# Design review of a nanobody against a bacterial GNAT acetyltransferase

The target was a bacterial N-acetyltransferase of the GNAT superfamily.

Target sequence: MCQIRKCSAADFERVVTLLRQLWPTKSLDQKRLKTVWDRALTNSSQHLICAIDGGDLVGFASMSIKNNLWAEGFLGHVDELIVTENSRGQGIGTALVEHLVGIAEQAGCVRLELDSAFHREEAHGFYESKGFKQRAYMFTRVL

Starting nanobody (VHH), numbered sequentially along the chain: DVQLQASGGGSVQAGGSLRLSCVASQNIDAFDKMGWYRQVPGSQRERVALIIKRVSILAGSVEGRFTISRDNAKNSIYLQMNNLKPEDSAVYYCRALGSRVYWGQGTQVTVSS

Predicted starting complex, target first:
């Protein structure tokens, strides 16, 4: 049986392993990533959730909640969602999304949002099957 | 038509345990998800636990105290509730999502101080 729970400090190293699968070409600075992780664990507006199957960490998702004028309320922004390749097709991704929905509803969020790169067409299909709709472009500027 | 029969509610002192059962009139493998919700008078139903295929999800307020499980042979899901607190008092409902949403009849759980 796979269980979804809040991540703890002890989960960091195993989550990094999943993030390397999510970002296979990104050079990760693990020390900086730990700093970000520790801040997120103690920030009441950030939520880190882990999927555990037989003691193994097989999935990870994260969400940030923000106060938003356009939405006239709180928004939940899904920052990461990853299921290890060997555990896909077992409902883990759906369960991670449903858990985030529960957290967002409890926090009073009026919607969830996320960004997905143009080339991630399978992920787009997954999110659309969970009720997300494509709405807007994301623009970035390096500082 | 699908029917869900919930049972196992009752009265218990704080710190006690109860086990709720929900029996479906069809094979539960056919449902996309099943779960338990609870409601106190004057509030909306809130999600307590879900089971999606092999994955279980618990609400933060019951994590570590409650467990959801399934028995396909009995077409049943269960909610094991340990270390019960007065704030767990509510009517508990079984829910299944198949061709549409199905709800069971409620079973009352009352936890005394």
């Amino acid at each position: 049986m796979c269980q979804i729970r809040k991540c703890s400090a002890a989960d960091f190293e195993r989550v990094v392993t999943l993030l390397r699968q999510l970002w296979p070409t990104k050079s990760l600075d693990q020390k900086r990533l730990k700093t970000v992780w520790d801040r997120a664990l103690t920030n009441s507006s950030q939520h880190l959730i882990c999927a555990i199957d037989g003691g193994d960490l097989v999935g990870f998702a994260s969400m940030s909640i923000k106060n938003n004028l356009w939405a006239e309320g709180f928004l939940g922004h899904v920052d990461e969602l990853i299921v290890t390749e060997n555990s896909r097709g077992q409902g883990i991704g759906t369960a991670l999304v449903e858990h985030l929905v529960g957290i967002a509803e409890q926090a009073g969020c009026v919607r969830l949002e996320l960004d997905s790169a143009f080339h991630r067409e399978e992920a787009h299909g997954f999110y659309e099957s969970k009720g997300f709709k494509q709405r807007a472009y994301m623009f970035t500027r390096v500082l | 038509d699908v029917q869900l029969q919930a049972s196992g509610g009752g009265s218990v002192q704080a710190g006690g345990s109860l086990r709720l059962s929900c029996v479906a009139s069809q094979n539960i493998d056919a449902f996309d998800k099943m779960g338990w919700y609870r409601q106190v008078p004057g509030s909306q139903r809130e999600r307590v636990a879900l089971i999606i295929k092999r994955v279980s999800i618990l609400a933060g307020s019951v994590e570590g105290r409650f467990t959801i499980s399934r028995d396909n042979a009995k077409n049943s899901i269960y909610l094991q509730m340990n270390n019960l607190k007065p704030e767990d008092s509510a009517v508990y409902y079984c829910r299944a999502l198949g061709s549409r949403v199905y709800w069971g009849q409620g079973t009352q759980v009352t936890v005394s101080s």

All structures and binding outcomes described here were predicted by computation, and none came from an experiment.

## CDR2 and the target helix

The first variant, I52T/I57T in the binder's CDR2, was a far poorer predicted binder than the starting design. In that parent, binder I52 lay against T94, A95 and E98 of a target helix, while I57 reached target I4 on a strand and A95 and H99 on the helix. The variant could not be placed reliably on the target. Threonine keeps isoleucine's branching but is smaller and polar, so a loss of nonpolar packing was a plausible cause, though neither substitution was tested alone.

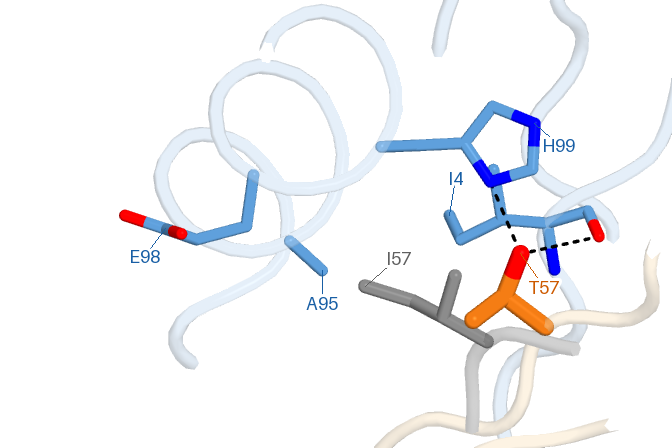
Binder substitution I57T, with the old side chain in gray, the new one in orange and target I4, A95, E98 and H99 in blue. Each close-up shows one of several predicted models, with close polar atoms joined by dashes; the text goes by what most predictions agree on, which may be fewer bonds.

With I57A alone, predicted affinity increased greatly, and this variant became the parent. Alanine still touched target I4 and H99 but no longer reached A95. Elsewhere, binder L50 came to rest against target E98, while framework residue R47 lost its salt bridge to that glutamate. The gain suggested that isoleucine had been too bulky for the space between strand and helix, and that a methyl group let CDR2 settle more comfortably.

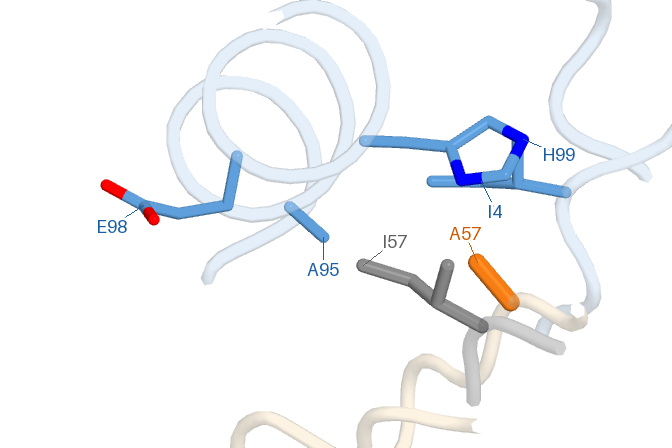
Binder substitution I57A beside target I4, A95, E98 and H99.

Computed binding went down sharply with L50V/S56G/A57N, and the parent was kept. Binder L50 had touched target E98, S56 had made backbone hydrogen bonds with target C2 and I4, and A57 had fitted against target I4 and H99. No dependable binding mode emerged for the variant. Glycine may have loosened the paired backbone, asparagine may have crowded the alanine's site, or valine may have fallen short of the helix.

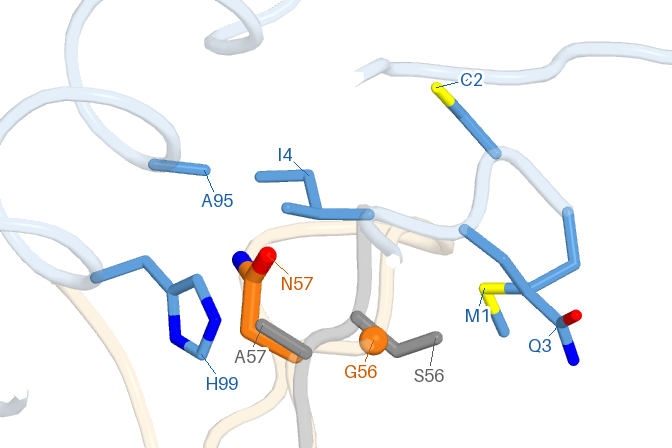
Binder substitutions S56G/A57N, overlaid on the parent's pose, with target M1, C2, Q3, I4, A95 and H99.

L50F/S99K/R100N was predicted to strengthen binding, and all three substitutions were carried forward. Where the binder's leucine had met only target E98, F50 spread across A95, E98 and H99. Binder positions 99 and 100, in CDR3, made no lasting contact with the target before or after. A broad aromatic ring covering more of the helix was therefore the likeliest explanation, although an indirect contribution from CDR3 could not be excluded.

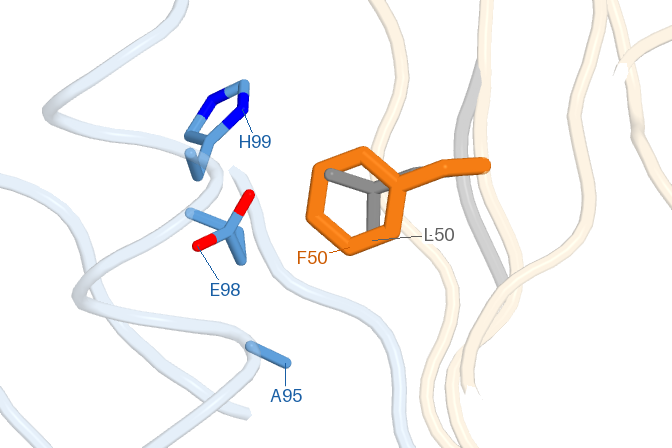
Binder substitution L50F with target A95, E98 and H99.

The next variant, F50P/I52A/V55I, was computed to be highly unfavorable and was dropped. In the parent, binder F50 and I52 covered the helix, and V55 nestled among target C2, I4, I92 and A95. The variant's placement was too uncertain to show new contacts. Proline and alanine would remove much of the surface facing the helix, proline would also constrain the backbone, and isoleucine might overfill the valine's niche. Any of these could have contributed.

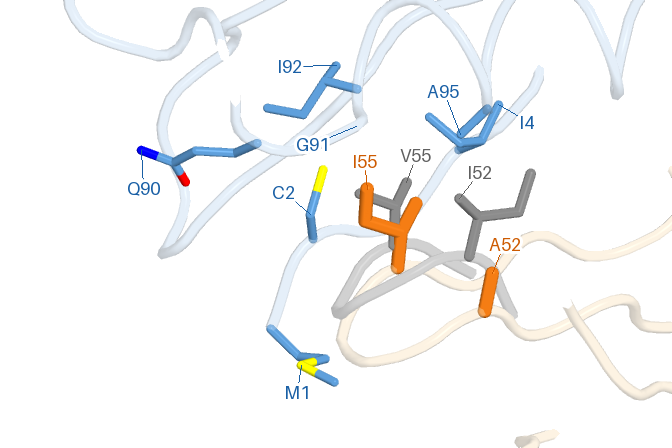
Binder substitutions I52A/V55I among target residues including C2, I4, G91, I92 and A95.

## The target's N-terminal strand

Predicted affinity decreased steeply with S56R/L58P, which was not kept. Binder S56 had paired through its backbone with target C2 and I4, whereas L58 had only grazed target Q3 and H99. The prediction gave no trustworthy arrangement for the new complex. Proline lacks an amide hydrogen and restricts the chain, so it may have distorted the neighboring strand pairing, but the arginine could also have been responsible.

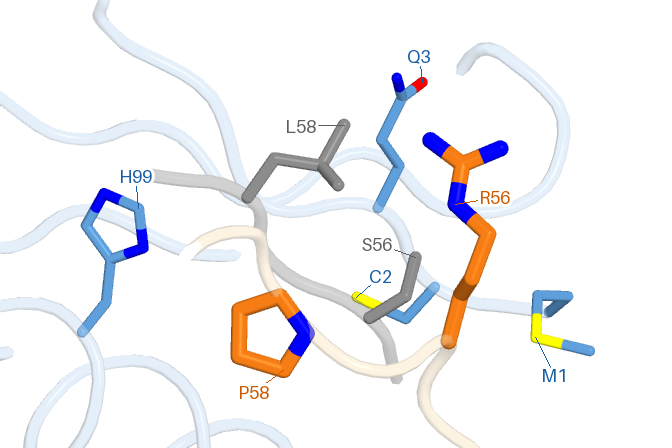
Binder substitutions S56R/L58P near target M1, C2, Q3 and H99.

At the same positions, S56W/L58V gave a better predicted binder and became the new parent. W56 preserved the backbone hydrogen bonds to target C2 and I4 and added packing against M1 and Q3. V58 only brushed target H99, and binder R47 regained its salt bridge to target E98. Strand pairing uses the main chain and leaves the side chain free, so the large indole probably helped by covering surface that serine could not reach. Its effect was not separated here from that of L58V.

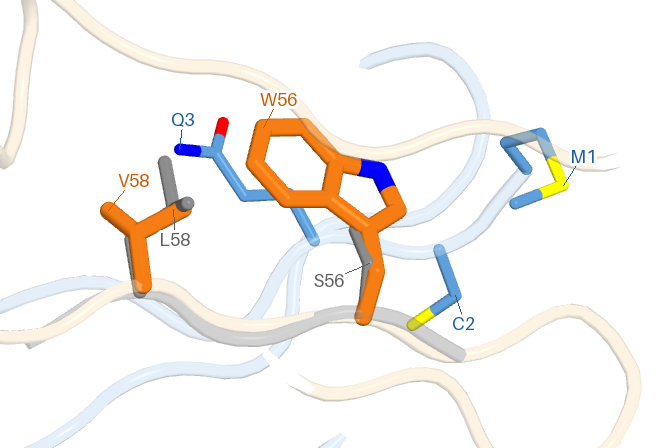
Binder substitutions S56W/L58V alongside target M1, C2 and Q3.

## Around target E98 and D53

K33E/I52F was predicted to weaken binding, leaving the parent in place. Binder K33, in CDR1, had formed a salt bridge with target E98, and E33 instead put a negative charge close to it. Binder F52 touched target G91 and T94, giving up the isoleucine's contacts with A95 and E98. A new hydrogen bond from binder E46 to target Q106 did not make up the difference. Charge repulsion and displaced helix packing were both reasonable explanations.

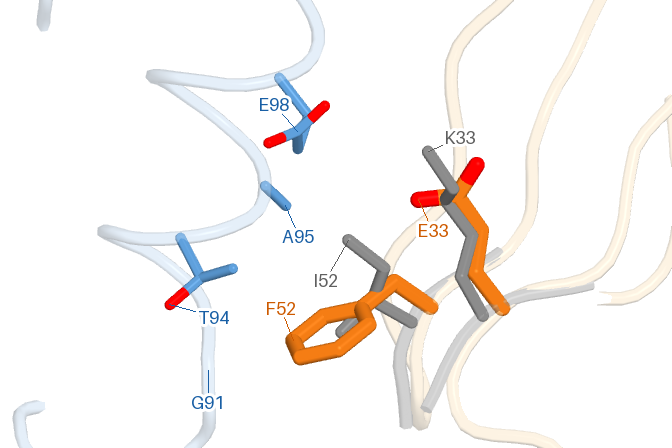
Binder substitutions K33E/I52F with target G91, T94, A95 and E98.

For R54N/W56S, computed binding went down, and the variant was set aside. Binder R54 had touched target M1 and formed a salt bridge with target D53, and N54 did neither. Returning binder position 56 to serine removed its packing against target M1 and Q3. Both positions kept their backbone hydrogen bonds, and binder K53 gained one to the backbone of target G89. The decline thus seemed to arise from lost side-chain contacts, though this variant alone could not say which mattered.

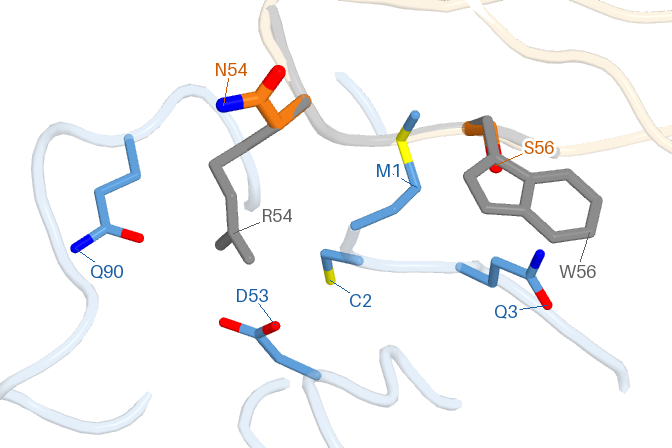
Binder substitutions R54N/W56S near target M1, C2, Q3, D53 and Q90.

The single substitution F50R caused a large decrease in predicted affinity and was rejected. Phenylalanine had lain across target A95, E98 and H99, but arginine only skimmed the latter two and formed no salt bridge. Binder R47 also lost its salt bridge and its hydrogen bond to target E98, and binder I52 lost contact with target T94, although binder R54 gained a hydrogen bond to target Q90. Despite the nearby glutamate, this site appeared to favor nonpolar packing, which may also have held neighboring contacts in place.

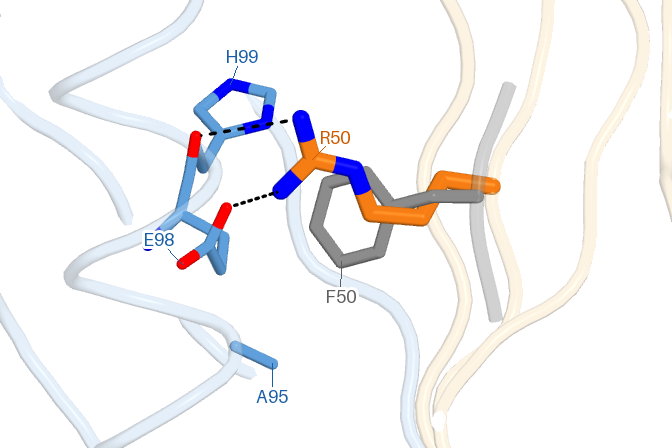
Binder substitution F50R beside target A95, E98 and H99.

## CDR2 near target M1 and the Q90 loop

K53M left computed binding essentially unchanged, so the parent retained its lysine. Binder K53 had made only glancing contact with target G89, Q90 and G91. Methionine rested against target Q90, and binder R54 gained a hydrogen bond to the same glutamine. These additions brought no evident benefit, suggesting that contact with this loop counted for little.

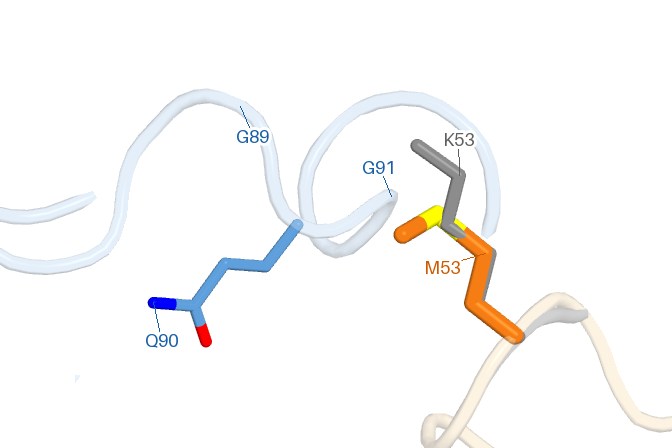
Binder substitution K53M next to target G89, Q90 and G91.

I51Y/V55K made a much poorer predicted binder and was discarded. Binder I51 had leaned on target M1, and V55 had occupied the nonpolar niche formed by target C2, I4, I92 and A95. The variant had no reliably predicted position on the target. Burying a long, charged lysine in that niche would be costly and was a likely cause, but the larger tyrosine at position 51 may have interfered too.

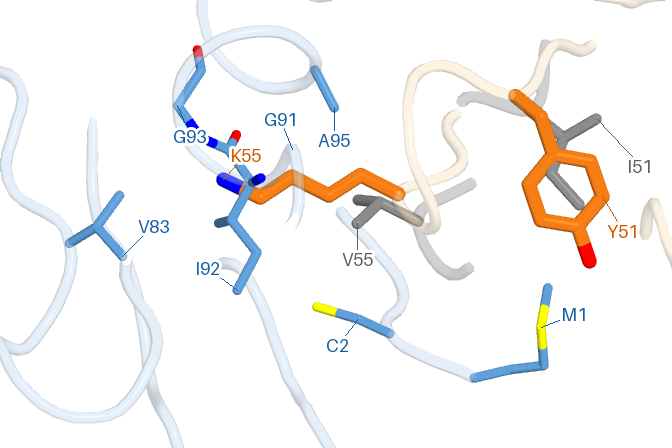
Binder substitutions I51Y/V55K, superimposed on the parent's pose, with target residues including M1, C2, V83, I92 and A95.

With R54N on its own, predicted affinity stayed about the same, and the parent was unchanged. N54 lost the salt bridge to target D53 but kept the contact with target M1 and the backbone hydrogen bond to target C2. The salt bridge therefore appeared dispensable. Because the earlier R54N/W56S differed from this variant only at binder position 56, its decline pointed to the loss of tryptophan.

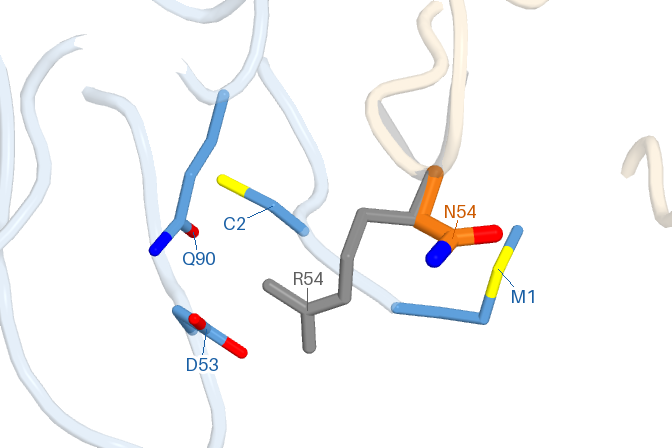
Binder substitution R54N with target M1, C2, D53 and Q90.

F50V/W56Y/A57L was computed to be strongly unfavorable and was not adopted. V50 had no persistent target contact in place of the phenylalanine's helix packing. Y56 still touched target M1 and paired with C2, but lost the contact with Q3 and the backbone bond to I4. L57 added target E98 to the alanine's contacts with I4 and H99. Binder I52 and K53 gained contacts in the target's G89–G91 loop, while framework residue E63 lost its hold on target R5 and the K6 backbone. This pattern suggested that the binder had shifted, perhaps through added bulk at position 57 combined with too little at position 50.

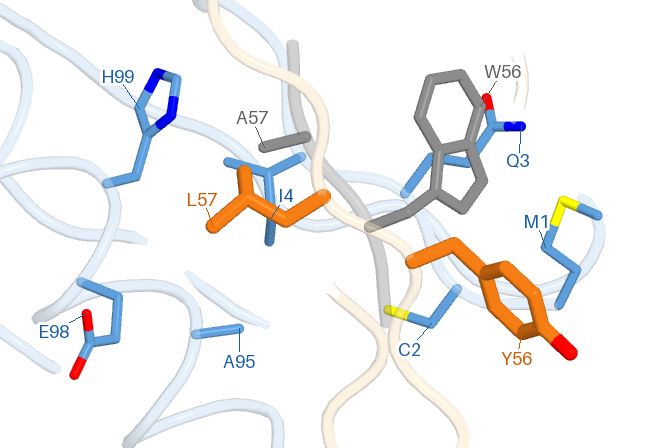
Binder substitutions W56Y/A57L with target M1, C2, Q3, I4, A95, E98 and H99.

I51G/R54K was predicted to weaken binding greatly, and the parent stood. G51 lost the isoleucine's contact with target M1. K54 kept the arginine's interactions with target M1, C2 and D53, and added packing against C2 and Q90 and a hydrogen bond to Q90. The contacts alone did not explain so large a drop. Since binder position 54 had tolerated asparagine, glycine at 51 was the stronger suspect, possibly because it made CDR2 more flexible.

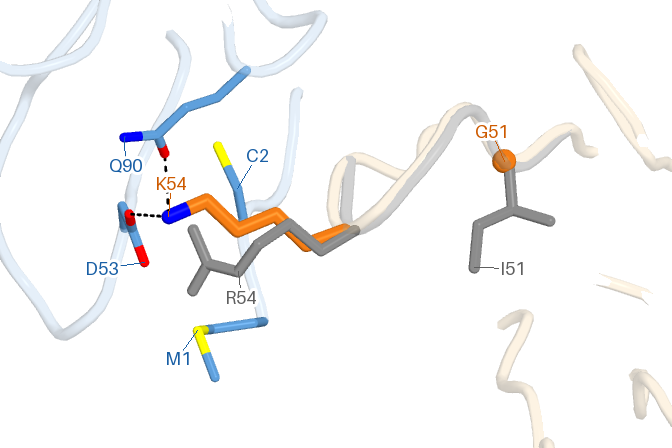
Binder substitutions I51G/R54K near target M1, C2, D53 and Q90.

## The whole interface

The best design overall was the parent established by S56W/L58V. It carried L50F/S56W/I57A/L58V/S99K/R100N relative to the start and was a far better predicted binder, with a confidently modelled interface.

Final sequence: DVQLQASGGGSVQAGGSLRLSCVASQNIDAFDKMGWYRQVPGSQRERVAFIIKRVWAVAGSVEGRFTISRDNAKNSIYLQMNNLKPEDSAVYYCRALGKNVYWGQGTQVTVSS

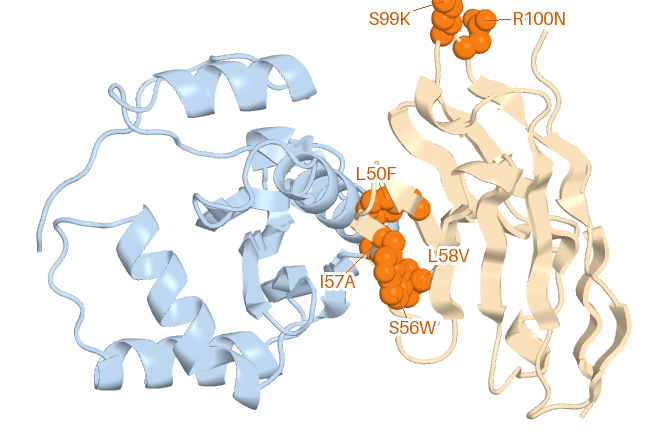
The whole final complex, with the target in pale blue, the binder in pale orange and the side chains that differ from the start as orange spheres.

The predictions favored a CDR2 that paired with the target's N-terminal strand while laying nonpolar side chains against the adjacent helix. Along the strand, the backbone of binder positions 54 and 56 made the hydrogen bonds, and tryptophan at 56 covered target M1 and Q3. Between strand and helix, small nonpolar residues were preferred. Alanine at binder position 57 had the clearest support, while valine at 55 was only ever replaced alongside other substitutions. Toward the helix, the favored binder residues were phenylalanine at 50 and, again on the evidence of combined substitutions, isoleucine at 52.

Around this core, the favored design kept binder I51 against target M1, the positive K33 and R47 beside target E98, and E63 against target R5 and K6. Binder positions 53 and 54 were more permissive, accepting methionine and asparagine respectively with little computed change.

The predictions argued most directly against arginine at binder position 50, isoleucine at 57 and the loss of tryptophan at 56. Combined substitutions also cautioned against an acidic residue at 33, a charge at 55, bulky or polar residues at 57, and glycine or proline within this stretch of CDR2.